Side-chain edits in a minibinder against an Actinomycetes protein

The target is a pyridoxamine 5'-phosphate oxidase N-terminal domain-containing protein from Actinomycetes, or possibly one domain of it.

Target sequence: MPTPTLTALAHERFVSLTTSRRDGRGVATPVWVARDGDALVVITPEGTGKLKRLRHTSRVTLRPCDRRGRVAPDAPTVEGTATVSDDPWTVSRVREILAAKYGLEFRVFMAIERILKRGNPSRAVITIR

The site centres on a helix near the target's C-terminus, where hydrophobic side chains lie among charged ones, and extends onto neighbouring strands and an arginine-bearing loop. The binder is a helical protein of 91 residues.

Starting binder sequence: GPLTLREYLLELLGFSEEEAEDIELMFVDIYNRIRDKEDFVEDIMFFFGMSPEENPPEEYAEEAKAVEKIYDAAEAYAKEYFKREGLKPGQ

Every structure and every verdict on binding here comes from computation, with no experiment behind it. Each mutant is made from, and compared with, the best design so far, called the template. All edits are in the binder.

1. What does F48E, in helix 3, do to the starting design? Prediction: It is expected to enhance affinity. The phenylalanine lies against the target's I112, E113 and L116. Glutamate still touches the last two and forms salt bridges with target K117 and R123, which plausibly outweigh the like charge of E113. The binder also shifts, bringing its Y8 onto target I115 and its F27 onto target I112, while its L13 and F15 lose some contacts. F48E is carried forward.

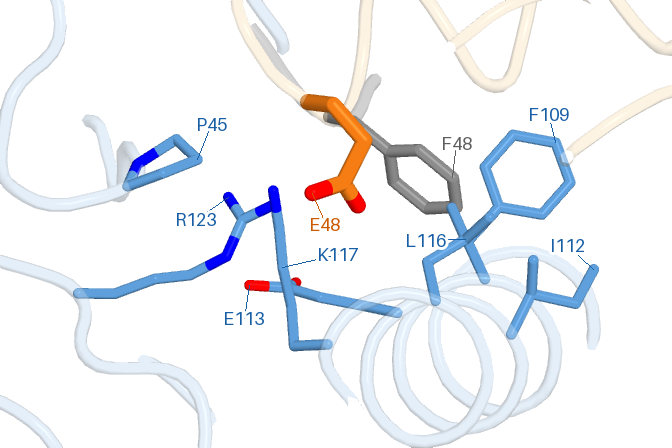
F48E beside target E113, L116, K117 and R123, with the old side chain gray, the new one orange and target residues blue. The close-ups each come from a single predicted structure, whose polar contacts are dashed; the discussion ignores those that don't recur across predictions.

2. How does R33K, in helix 2, compare with the template? Prediction: The two score about the same. Arginine only grazes target L104, and lysine makes no lasting contact with the target. Exchanging one long, positive side chain for another seems to matter little at this edge, and R33 stays.

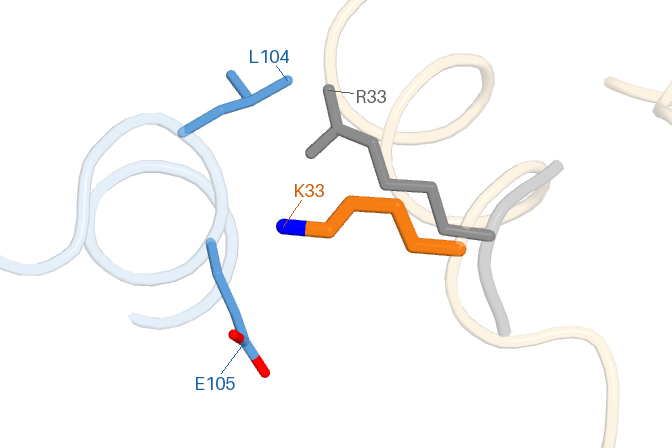
R33K with target L104 and E105.

3. What follows from E48R, a charge reversal in helix 3? Prediction: The mutant is a poorer predicted binder. Arginine still rests on target L116, but glutamate's salt bridges to target K117 and R123 are gone, and a positive charge now sits near K117. Binder V67 also loses touch with L116. That glutamate outranks both phenylalanine and arginine suggests this spot prefers a negative charge. E48 is kept.

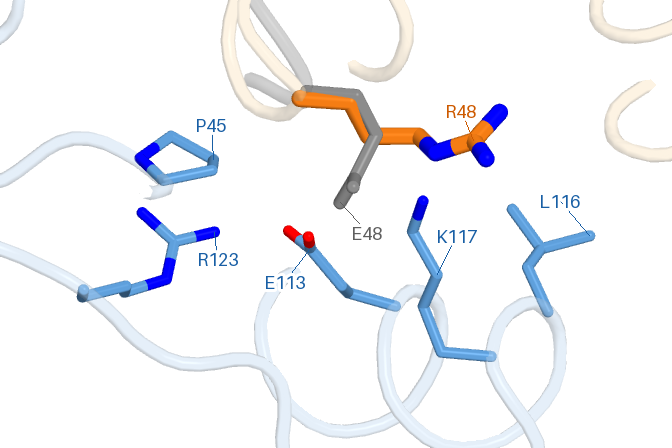
E48R with target E113, L116, K117 and R123.

4. Does I34Y, in the loop after helix 2, make a difference? Prediction: It scores above the template. Isoleucine has no consistent target contact, whereas the longer tyrosine just reaches the target's R67, E105 and F109. Nearby, binder D39 gains a backbone hydrogen bond with target R68. The benefit could come from the added reach, from that neighbouring bond, or from both. The template becomes F48E+I34Y.

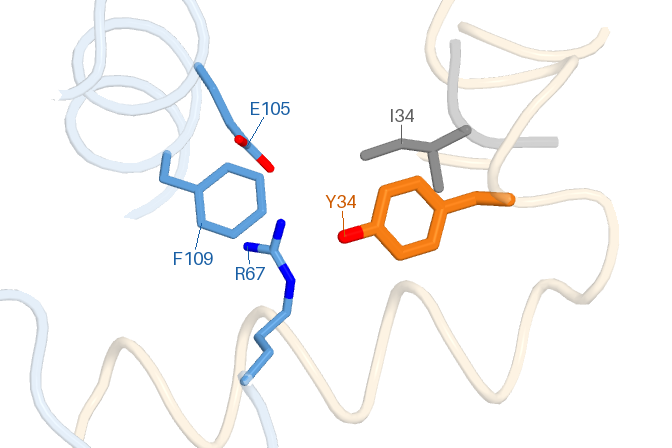
I34Y with target R67, E105 and F109.

5. How does F46V, in helix 3, fare? Prediction: It is expected to reduce affinity. The ring sits against target P30 and R68, while valine contacts target F14, P30, V31 and W32. Binder D39 gains a salt bridge to target R67, but R68 loses its backbone hydrogen bond with D39 and its salt bridge with binder D43. The ring may help hold the network around R68 together, and F46 remains.

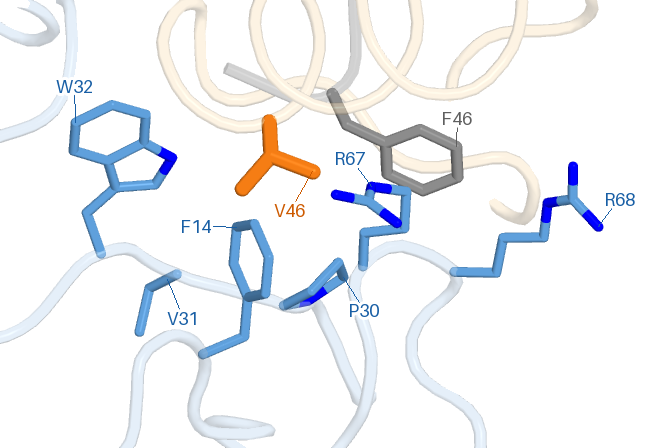
F46V with target F14, P30, V31, W32 and R68.

6. What is the effect of E63V, in helix 4? Prediction: Expected affinity is essentially unchanged. Glutamate touches target L116 and pairs with target K117, and valine keeps neither contact. Salt bridges often give little net benefit because water competes for both charges, which may be the case here. The edit is not adopted.

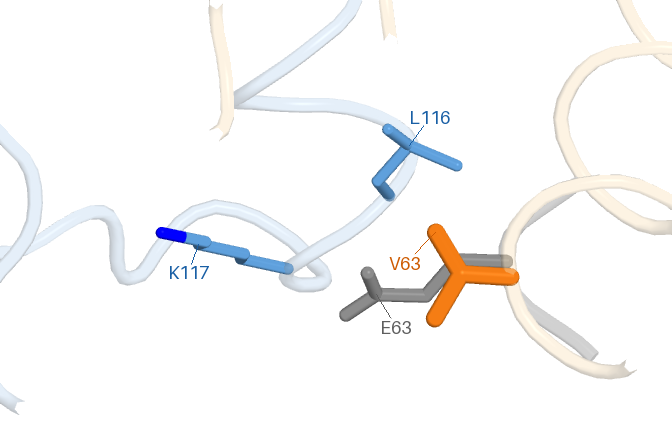
E63V with target L116 and K117.

7. Where does D43W, in helix 3, rank? Prediction: It scores about level with the template. Aspartate forms salt bridges with target R67 and R68 and touches target F109. Tryptophan keeps F109 and spreads over the target's F14, P30, V31 and W32. The added nonpolar contact appears to offset the lost charge pairs, and the template retains D43.

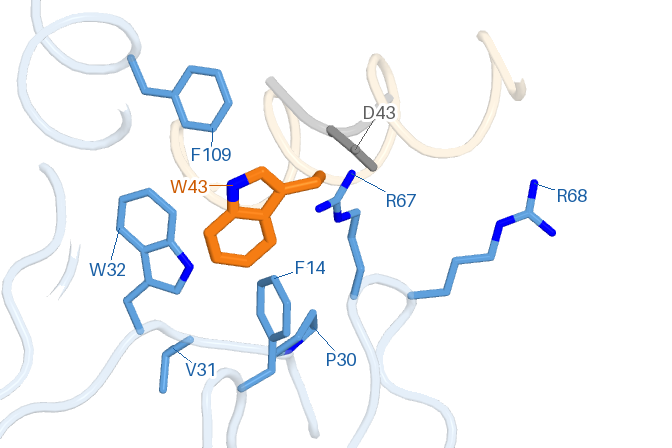
D43W with target P30, W32, R67, R68 and F109.

8. What happens with E19K, in helix 2? Prediction: A large loss of affinity is expected. Glutamate forms a salt bridge with target R107, and with lysine the binder can no longer be placed reliably on the target. Repulsion between the two positive side chains is a reasonable inference, though there are no trustworthy new contacts to confirm it. E19 stays.

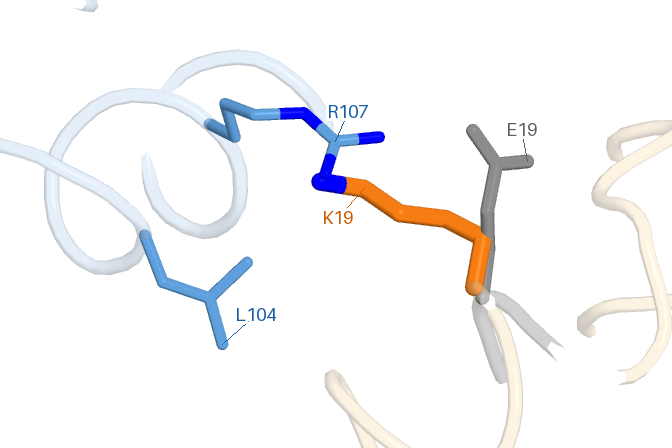
E19K laid onto the template's pose, with target L104 and R107.

9. How does E54Q, in the loop after helix 3, affect the design? Prediction: It scores below the template. Both side chains touch target V27, but glutamate's salt bridge with target R53 becomes a hydrogen bond. Binder F46 also moves from target R68 toward target F14 and W32. Since glutamine has nearly the same shape, the missing charge is the likely cause. E54 is retained.

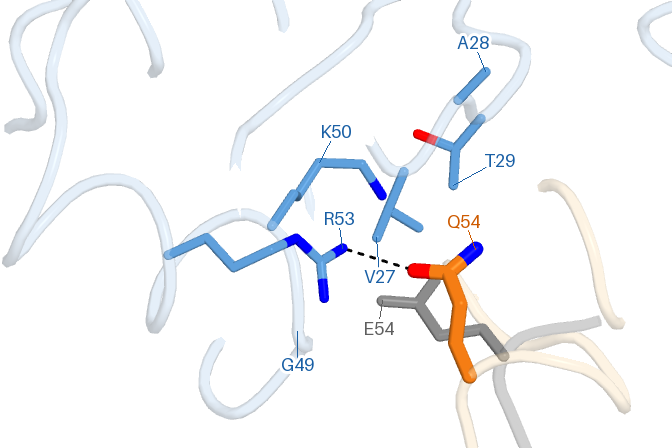
E54Q with target V27, T29 and R53.

10. What about E54F at the same loop position? Prediction: This mutant is a far poorer predicted binder. Phenylalanine leaves target V27 and R53 for target P30, and the binder shifts, losing backbone hydrogen bonds with target R68 and R123. The order of glutamate, glutamine and phenylalanine fits the idea that R53 favors a charged partner over a polar one, and either over none. The template is unchanged.

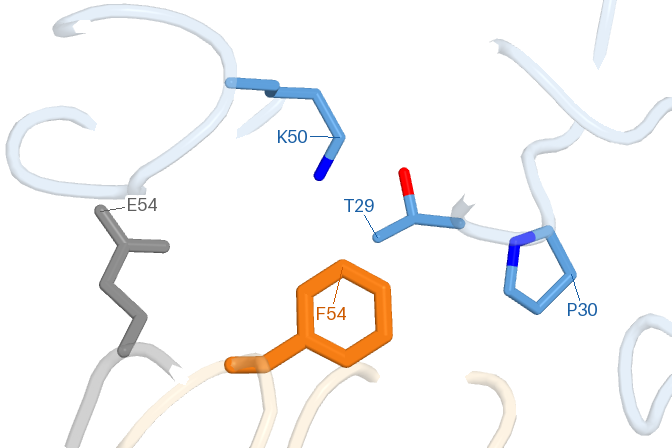
E54F with target T29, P30 and K50, the old binder laid onto the new pose.

11. Does Y8S, in helix 1, alter predicted binding? Prediction: It is expected neither to help nor to hurt. Tyrosine leans on target I115, while the short serine has no stable contact, and binder F27 loses its contact with target V108. The ring seems dispensable, perhaps because other binder residues also cover I115. Y8 is left in place.

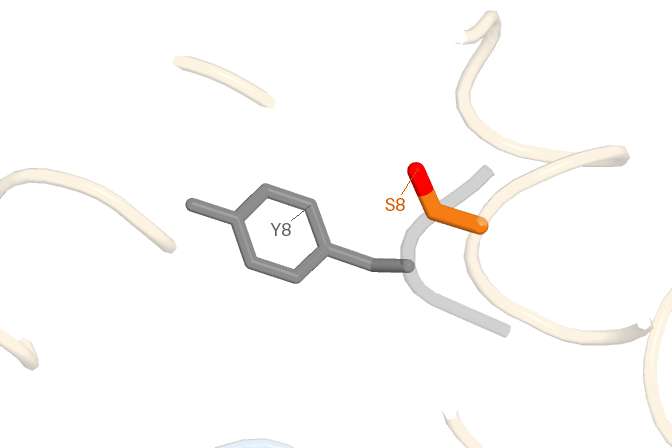
Y8S, the old binder laid onto the new pose, with no target residue near enough to draw.

12. What does D22V do in helix 2? Prediction: The mutant roughly ties with the template. Aspartate and valine each merely brush target L104, so the more hydrophobic side chain probably buries too little surface to matter. The edit is set aside.

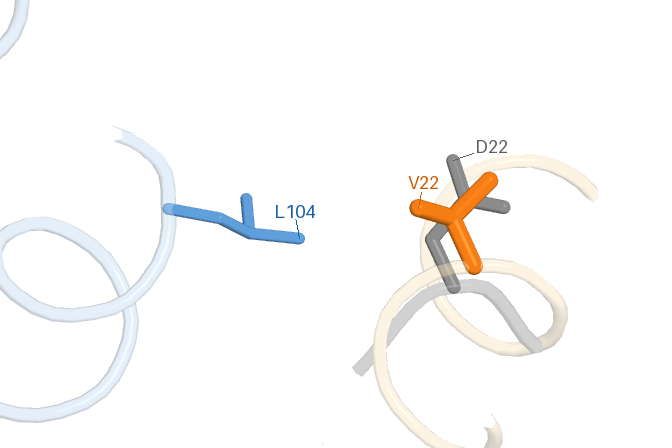
D22V with target L104.

13. How does F47W, in helix 3, compare? Prediction: It scores far below the template. Phenylalanine nestles among the target's W32, F106, F109, M110 and R123. Tryptophan keeps most of these, along with the backbone hydrogen bond to R123, and trades M110 for target I43. However, binder D39, D43 and F46 each lose an interaction with target R68. The larger ring may fit only by unsettling the rest of helix 3. F47 is kept.

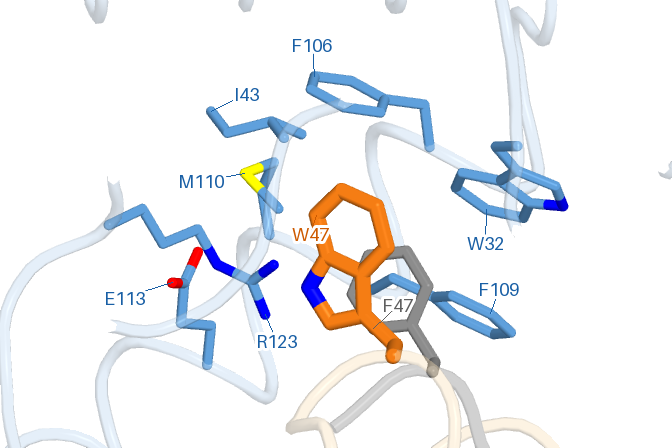
F47W with target W32, I43, F106, F109, M110 and R123.

14. What is the outcome of V67W, in helix 4? Prediction: It is expected to hurt greatly. The compact valine lies against target L116, whereas the tryptophan mutant has no dependable modelled arrangement on the target. A bulky ring might crowd the interface or the binder's own helices, but the contacts cannot settle this. V67 remains.

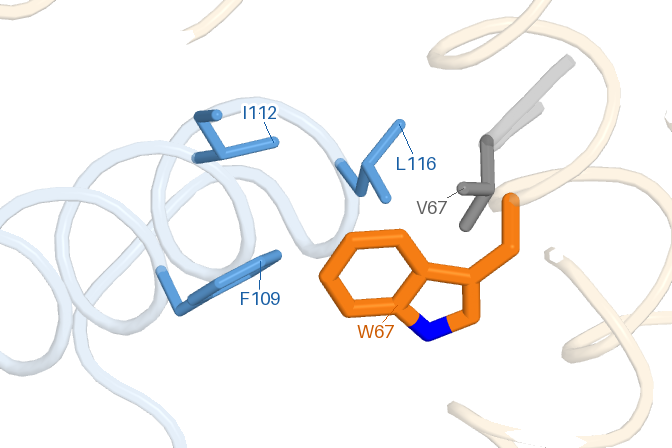
V67W with target F109, I112 and L116.

15. Where does L13F, at the end of helix 1, leave the design? Prediction: It is a comparable predicted binder. Leucine touches target A111 and I115 and has a backbone hydrogen bond with target R114. Phenylalanine keeps I115 and reaches target R118, giving up A111 and the hydrogen bond. The exchange appears even, and the edit is not carried forward.

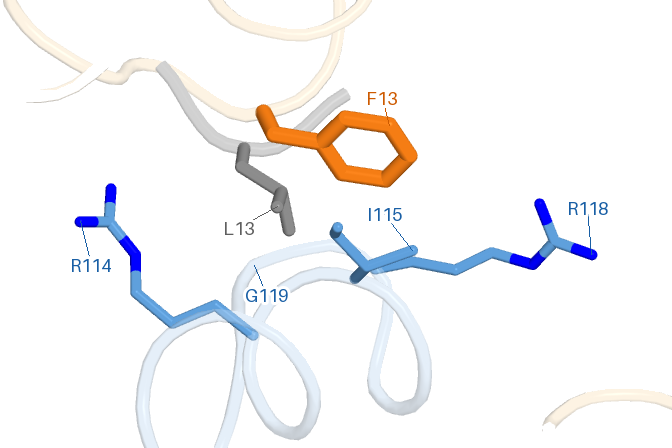
L13F with target R114, I115 and R118, the old binder laid onto the new pose.

16. What comes of F15Y, in the loop after helix 1? Prediction: It is expected to reduce affinity sharply. Phenylalanine rests on target A111, while tyrosine instead lies against target R114 and hydrogen bonds to it. Farther off, binder D39 loses its backbone hydrogen bond with target R68, and contacts around target E113 rearrange. The hydroxyl may draw the ring from a nonpolar seat, though the contacts do not fully explain so large a drop. F15 stays.

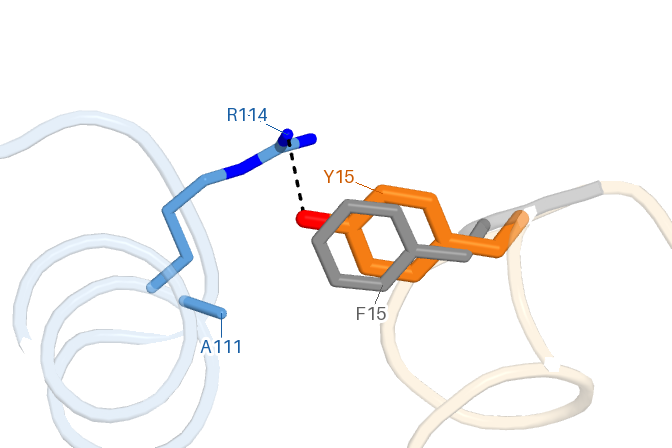
F15Y with target A111 and R114, the old binder laid onto the new pose.

17. What comes of L13G, at the end of helix 1? Prediction: It is expected to enhance affinity greatly. Glycine gives up leucine's contacts with target A111 and I115 but keeps the backbone hydrogen bond to target R114. Binder G14 adds another to R114, binder L12 bonds main chain to main chain with target G119, and binder I23 reaches A111. With no side chain and more flexibility than leucine or phenylalanine, glycine probably lets this turn settle closer to the target. L13G joins the template.

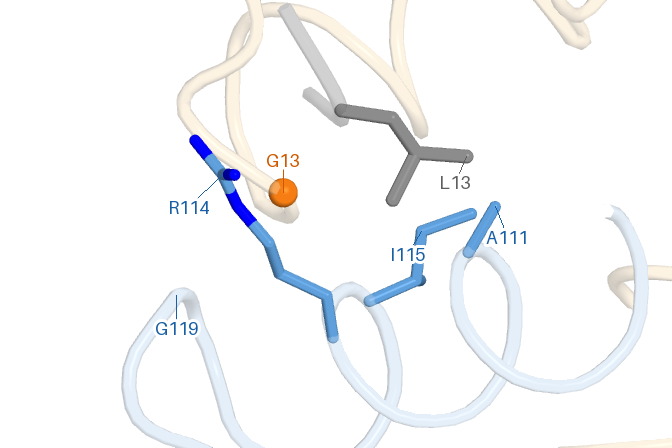
L13G with target A111, R114, I115 and G119.

18. How does D39I, in helix 3, perform? Prediction: The mutant scores far below the template. Aspartate holds target R68 through a salt bridge and a backbone hydrogen bond, while isoleucine only rests against target R67. Binder Y34 also loses its hydrogen bond to R67 and its contact with target F109, and the bond between binder L12 and target G119 disappears. The aspartate seems to anchor more than its immediate surroundings, and it is retained.

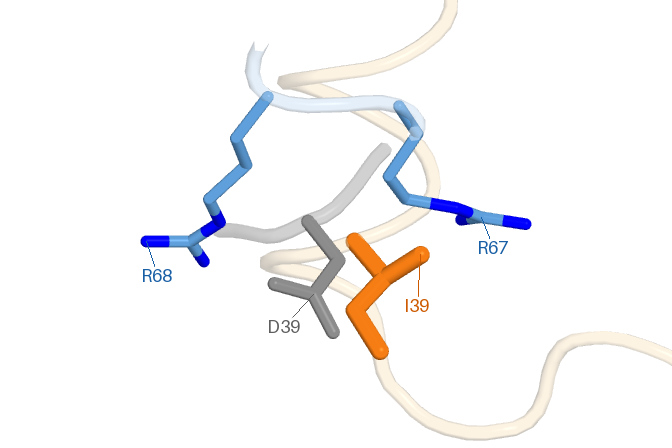
D39I with target R67 and R68.

19. What does I44V change in helix 3? Prediction: Little difference in affinity is expected. Both residues contact target F109 and I112, so valine apparently covers this patch adequately with one carbon fewer. Binder D39 loses its backbone hydrogen bond with target R68 at no evident cost, suggesting that this bond alone is not decisive. I44 stays.

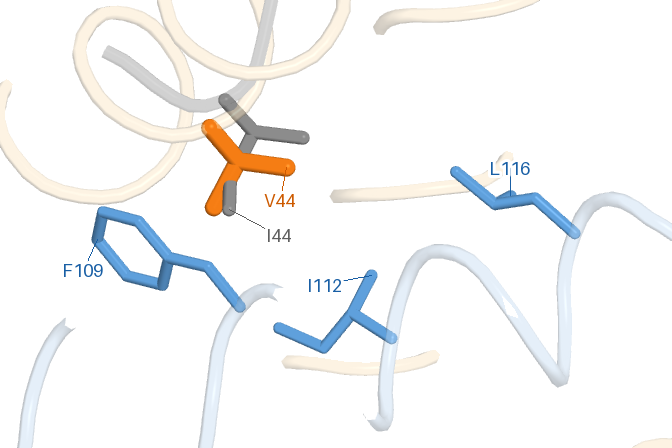
I44V with target F109, I112 and L116.

The best design is F48E+I34Y+L13G. It is a far better predicted binder than the start, and its interface is modelled with confidence.

Final binder sequence: GPLTLREYLLELGGFSEEEAEDIELMFVDIYNRYRDKEDFVEDIMFFEGMSPEENPPEEYAEEAKAVEKIYDAAEAYAKEYFKREGLKPGQ

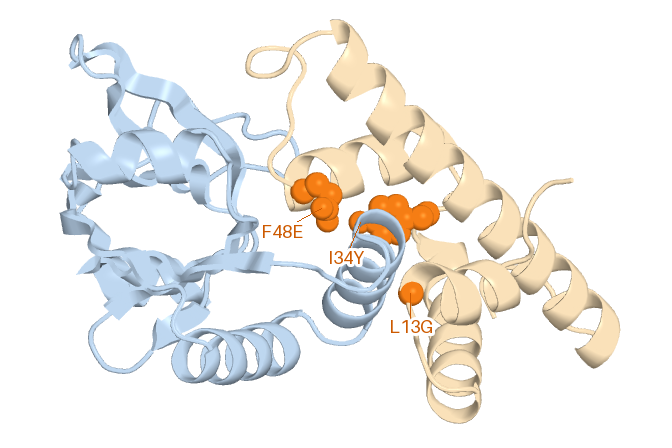
The whole final complex, with the target pale blue, the binder pale orange and the side chains that differ from the start as orange spheres.

The predictions favor a binder that covers the target's hydrophobic helix face with closely sized side chains. Binder F47 fills the pocket around target W32, F106 and F109, while binder F27, F40, I44, V67 and I70 line the stretch from target V108 to L116. Phenylalanine is preferred to valine at binder position 46 and to tyrosine at 15. Tyrosine suits position 34, where in the final design it hydrogen bonds to target R67 and E105. Glycine suits position 13, where the surrounding backbone engages target R114 and G119.

Around this core, the predictions favor acidic side chains facing the target's arginines: binder D39 with R68, E48 with R123 and E54 with R53. Glutamate is also strongly preferred to lysine at binder position 19, although its salt bridge to target R107 is not among the final contacts.

The changes to avoid are removing or reversing those charges, placing tryptophan at binder position 47 or 67, and adding a hydroxyl to binder F15. Binder positions 8, 22, 33, 43, 44 and 63 each tolerate the one substitution tried, so even a modelled salt bridge does not always mark a residue this target needs.